User: The target is a bacterial DUF1488 domain-containing protein.

Target sequence: MTTRGFHRTLRGYHDGYRFVLTITSSDHDVFSYTAAVDGTEVELRPEGLIRSKSDAMQLGMAAVERHVAGLASRR

Starting nanobody: DVQLQASGGGSVQAGGSLRLSCVASQNISSFVIMGWYRQVPGSQRERVALIFGDEGFQAGSVEGRFTISRDNAKNSIYLQMNNLKPEDSAVYYCRAMGQRSYWGQGTQVTVSS

Advisor: The structures and all effects on binding are computed predictions, not measurements.

User: Numbering each chain sequentially, what does the binder replacement G98→N in CDR3 do?

Advisor: G98 has no assignable contacts, because the starting design has no reliable placement on the target. The variant is expected to be a weaker binder. It cannot be placed either, so contacts offer no explanation.

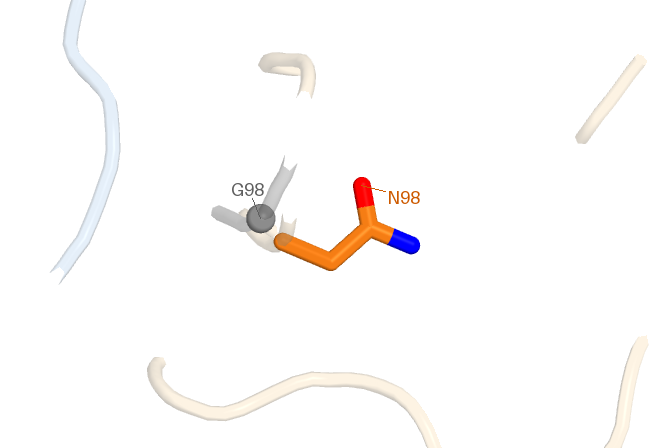
G98→N, with the old binder overlaid on the new pose, the old side chain gray and the new orange, and no target residue (otherwise blue) close enough to draw. Dashes in these pictures mark polar contacts in a single prediction; only those that persist from model to model count as bonds in the text.

User: And S101→A, also in CDR3?

Advisor: The partners of S101 are likewise unknown. Predicted binding is about the same and the pose stays uncertain, so the starting design remains the reference.

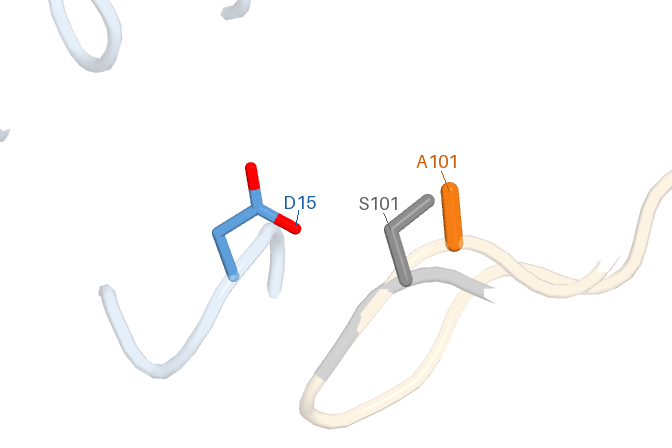
S101→A beside target D15.

User: What about F57→E + S101→Y?

Advisor: Neither F57, in CDR2, nor S101 has dependable contacts here. A weaker binder is expected, again without a settled pose, and neither replacement can be singled out.

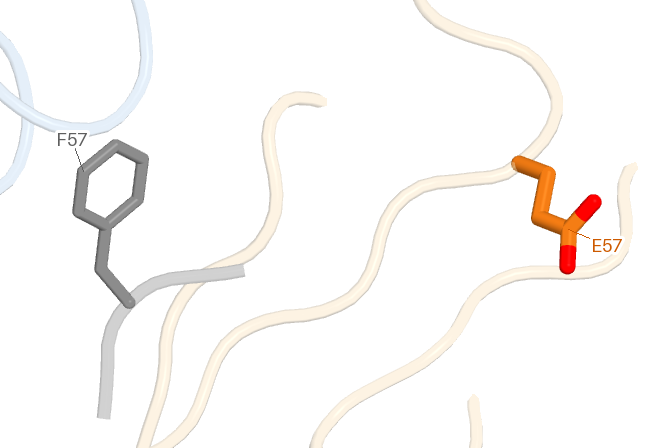
F57→E, with the old binder overlaid on the new pose and no target residue within drawing range.

User: How does F31→S + G98→H fare?

Advisor: F31, in CDR1, and G98 have no known partners. This variant is expected to be a stronger binder and becomes the reference. It takes a defined pose, with S31 grazing target R11 and H98 grazing target Y13. Such light contacts do not explain the gain or show which replacement matters.

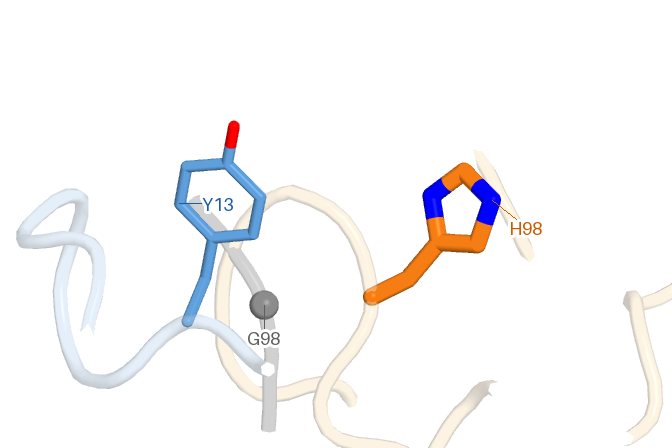
G98→H beside target Y13.

User: What happens with F57→L?

Advisor: F57 rests against target L10, K53 and M57. With leucine, the nanobody is expected to be a much weaker binder. The pose becomes unreliable, suggesting that a smaller, branched side chain cannot cover this largely nonpolar patch as the flat ring does.

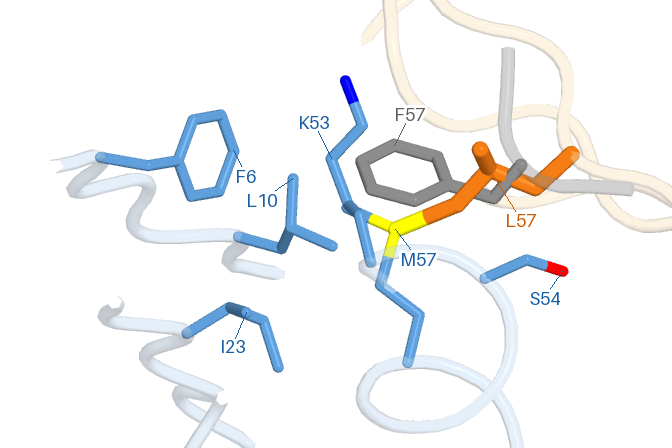
F57→L among target F6, L10, I23, K53, S54 and M57.

User: And H98→F?

Advisor: H98 only brushes target Y13. The variant is expected to bind about equally well and is not kept. Phenylalanine makes the same glancing contact, so histidine's polar atoms probably contribute little.

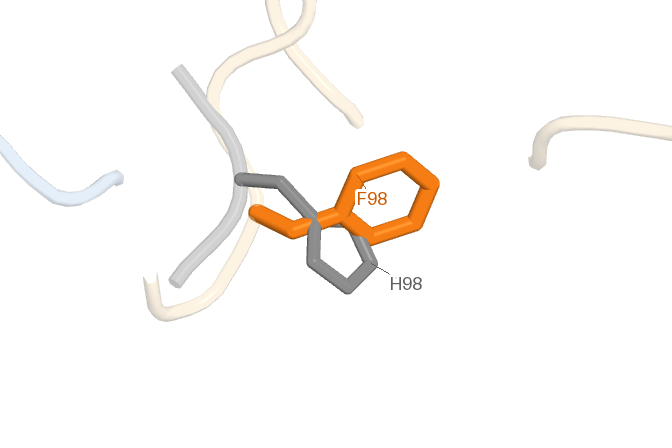
H98→F, with no target residue near enough to show.

User: What does F57→W do?

Advisor: It enlarges the ring lying on target L10, K53 and M57. A much weaker binder is expected, with no trustworthy pose. Being aromatic is apparently not enough, and tryptophan may be too bulky here.

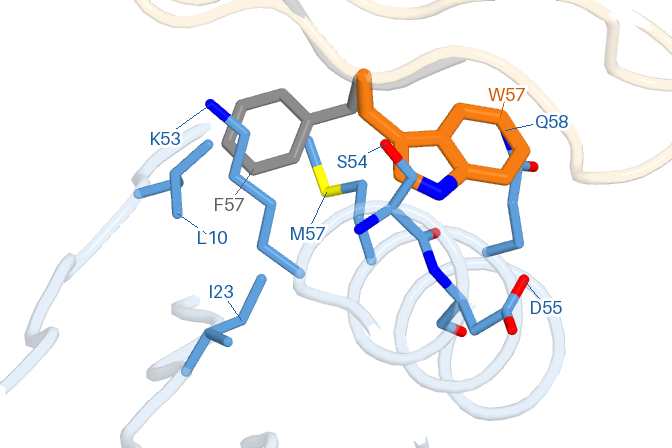
F57→W overlaid on the earlier pose, near target L10, K53, S54 and M57.

User: How about M97→N + S101→Y?

Advisor: In CDR3, M97 sits against target F19, while S101 skims target Y13 and D15. The pair is expected to give a weaker binder, and its placement becomes uncertain. Losing methionine's nonpolar contact is a plausible cause, though the tyrosine could also contribute.

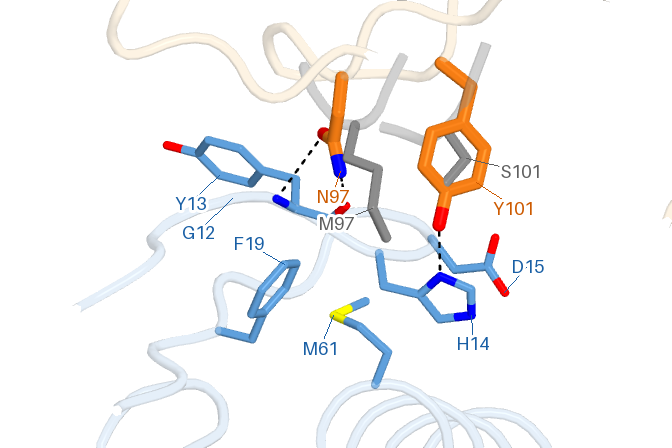
M97→N + S101→Y with target G12, Y13, H14, D15, F19 and M61.

User: And Q58→R + R95→L?

Advisor: The backbone of binder Q58, in CDR2, hydrogen-bonds to target S54, and R95, in CDR3, bonds to target H14. Expected binding is essentially unchanged, so the reference stands. R58 keeps the backbone bond, whereas L95 has no lasting contact. Binder Y37 and S101 gain hydrogen bonds to target E65 and the Y13 backbone, respectively, while binder E55 stops packing against target R8. These shifts may cancel out.

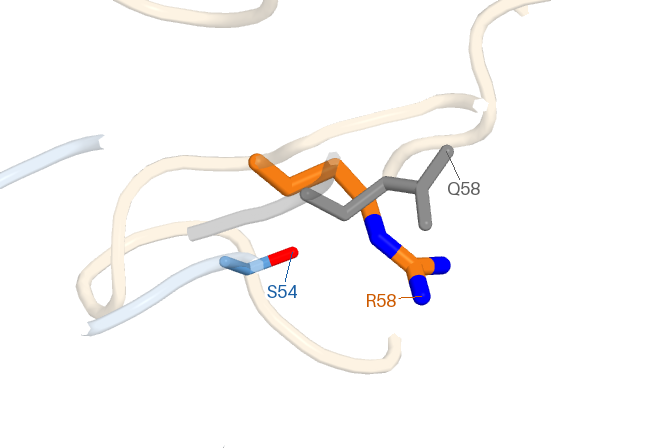
Q58→R beside target S54.

User: What about L50→M in CDR2?

Advisor: L50 leans on target M57. An equally strong binder is expected, and leucine stays. Methionine reaches both M57 and M61 on the target helix, but the extra contact seems to add little.

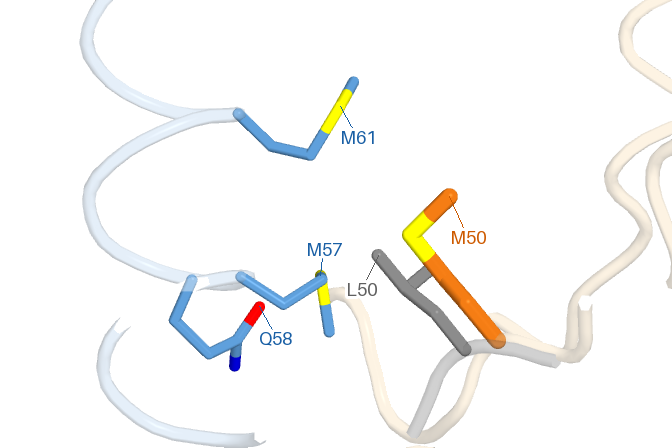
L50→M with target M57, Q58 and M61.

User: How does F57→I compare?

Advisor: This removes the ring covering target L10, K53 and M57. The variant is expected to be a much weaker binder and has no clear pose. As with leucine, hydrophobicity alone seems unable to substitute for shape.

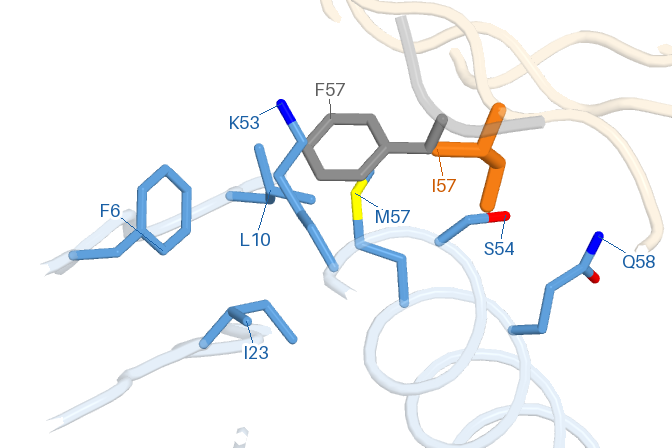
F57→I near target F6, L10, I23, K53 and M57.

User: And F57→N?

Advisor: The same contacts with target L10, K53 and M57 are at stake. The prediction is a much weaker binder that cannot be placed reliably. A short polar amide is probably a poor partner for these nonpolar surfaces.

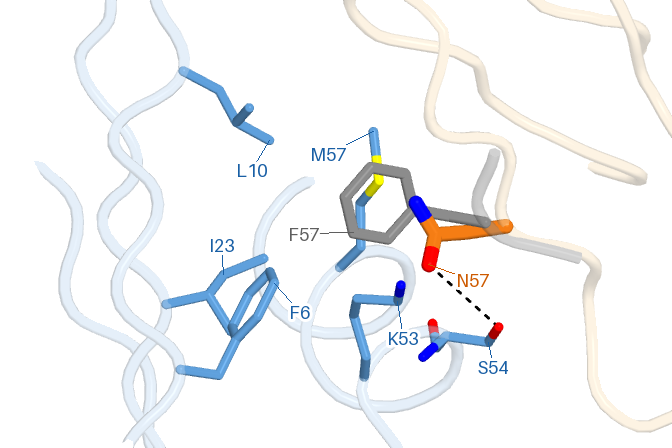
F57→N among target F6, L10, I23, K53, S54 and M57.

User: What comes of L50→G?

Advisor: Glycine removes the side chain touching target M57. A weaker binder is expected, with an unresolved pose. Since methionine is tolerated, this position likely needs nonpolar bulk.

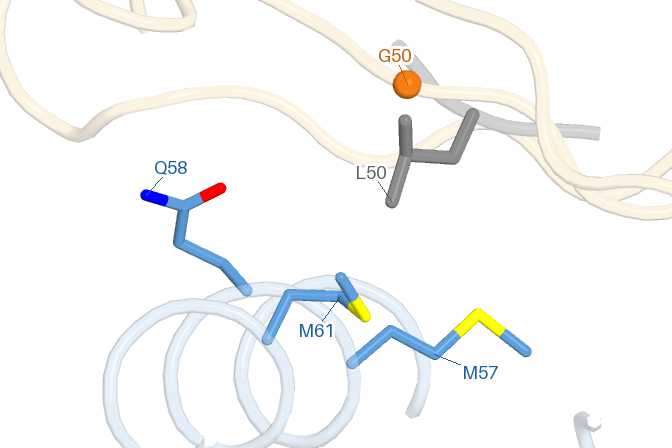
L50→G facing target M57, Q58 and M61.

User: What about Q58→P?

Advisor: Binder Q58 holds target S54 through a backbone hydrogen bond. The proline variant is expected to be a much stronger binder and becomes the reference. P58 only lightly touches target S54 and Q58, but new hydrogen bonds link the binder's F57 backbone to target Q58 and binder Y37 to target E65. Proline restricts the backbone and may hold CDR2 in a favorable shape. That apparently outweighs binder E55 losing its packing against target R8, binder G56 losing its backbone bond to target K53, and binder E63 approaching the like-charged target D55.

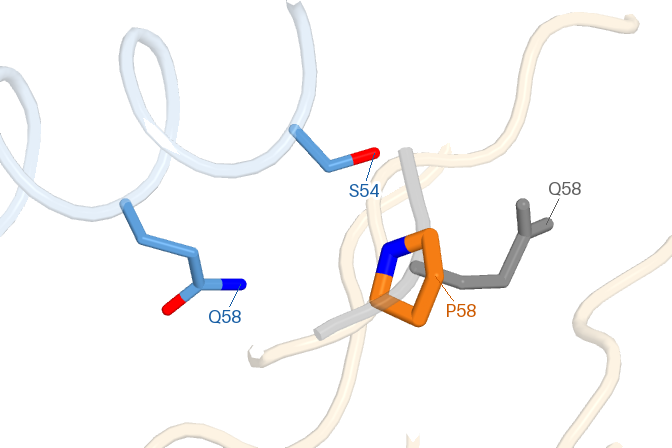
Q58→P beside target S54 and Q58.

User: How does A59→Q + M97→Q do?

Advisor: A59, in CDR2, grazes target Q58. M97 pairs backbone to backbone with target Y13 and nestles against target F19 and M61. This variant is expected to be a much weaker binder. Q59 still grazes target Q58, and Q97 merely skims target G12, Y13 and F19. Binder I33 and R47 lose their packing on target M57 and A62, respectively, and binder Y37 loses its bond to target E65. A polar residue at 97 may suit its nonpolar neighbors poorly, but the two replacements cannot be separated.

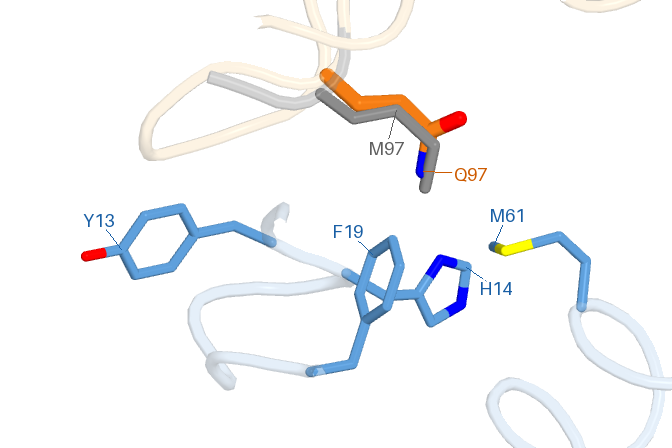
M97→Q with target Y13, H14, F19 and M61.

User: And A59→V alone?

Advisor: Alanine scarcely reaches target Q58. With valine, a weaker binder is expected. V59 presses against that glutamine, but the binder loses the hydrogen bonds from Y37 to target E65 and from M97 to target Y13, plus R47's packing on target A62. Extra bulk may nudge the binder out of position.

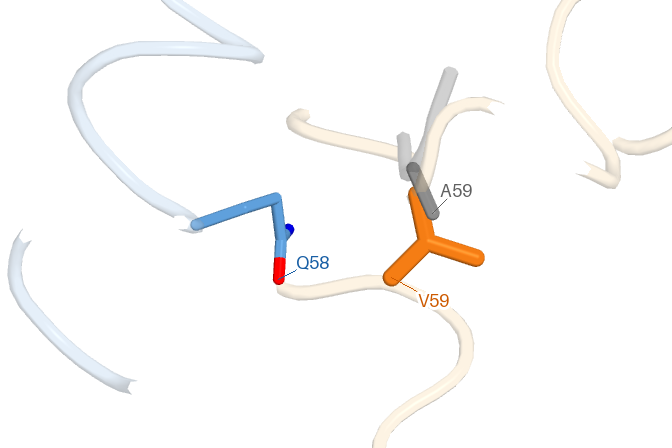
A59→V beside target Q58.

User: What does I33→P in CDR1 do?

Advisor: I33 lies against target L10, F19 and M57. The variant is expected to be a stronger binder and is carried forward as the reference. P33 settles on target G12, while binder F52 gains packing on target F19 and M57, and binder F57 on target L10. Binder Y37 loses its bond to target E65, and binder R47 its packing on target Q58 and A62. The compact proline may give the two phenylalanines room to seat better.

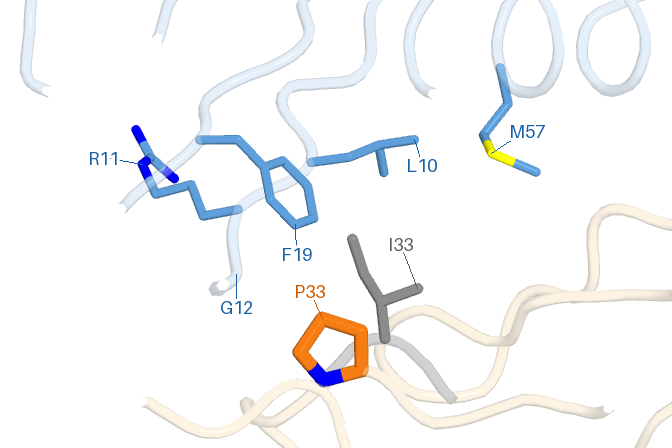
I33→P among target L10, R11, G12, F19 and M57.

User: And M97→F?

Advisor: M97 shares a backbone hydrogen bond with target Y13 and rests on target F19. The result is expected to be a weaker binder. F97 keeps both contacts and adds target M61, and binder Y37 regains target E65. However, binder P33 shifts from target G12 to L10 and R11, while binder L50 and F52 lose their packing on target M57 and F19, respectively. The rigid ring may disturb the neighboring fit.

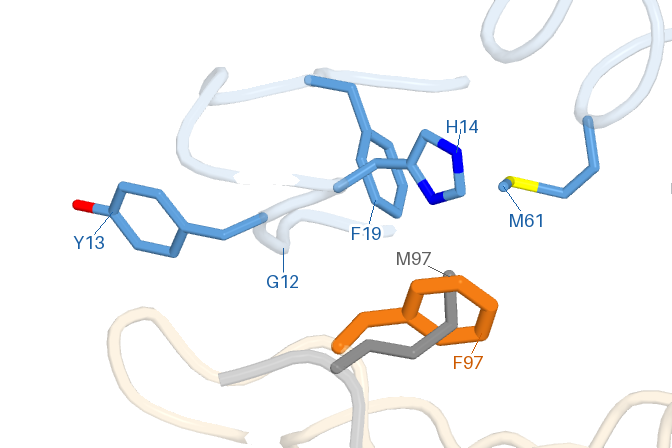
M97→F with target G12, Y13, H14, F19 and M61.

User: Which design is best overall, and what does this target want?

Advisor: The best carries F31→S + I33→P + Q58→P + G98→H. It has a confidently modelled interface and is expected to be a much stronger binder than the start.

Its sequence: DVQLQASGGGSVQAGGSLRLSCVASQNISSSVPMGWYRQVPGSQRERVALIFGDEGFPAGSVEGRFTISRDNAKNSIYLQMNNLKPEDSAVYYCRAMHQRSYWGQGTQVTVSS

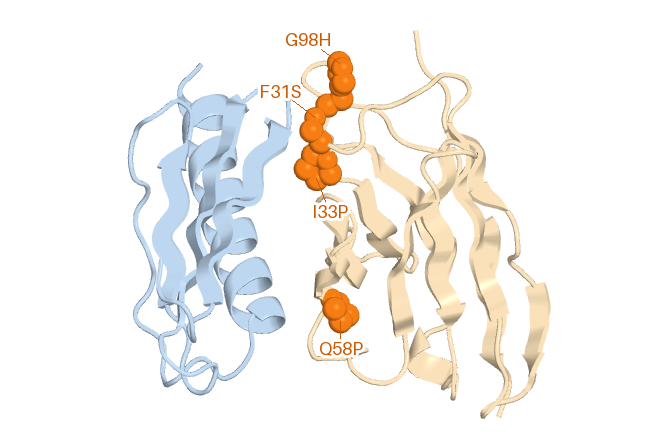
The final complex, with the target pale blue, the binder pale orange and the side chains that differ from the start as orange spheres.

The predictions favor a nonpolar core over target L10, F19 and M57, supplied by binder L50, F52, F57 and M97. Position 57 prefers phenylalanine to every alternative tried, 50 accepts leucine or methionine, and 97 does best with flexible methionine, its backbone paired with target Y13. Prolines at binder 33 and 58 are favored, probably for how they position their neighbors.

Charged binder residues surround this core: R47 forms a salt bridge with target E65, E55 with target R8 and K53, and R95 with target D15, though no variant isolates their value. Binder position 98 tolerates histidine or phenylalanine.

The predictions argue against replacing binder F57, stripping the side chain from 50, enlarging A59, or putting phenylalanine at 97. Polar amides at 97 also look unfavorable, although they appear only in paired replacements. An added local contact seems to help little when it unsettles the rest of the interface.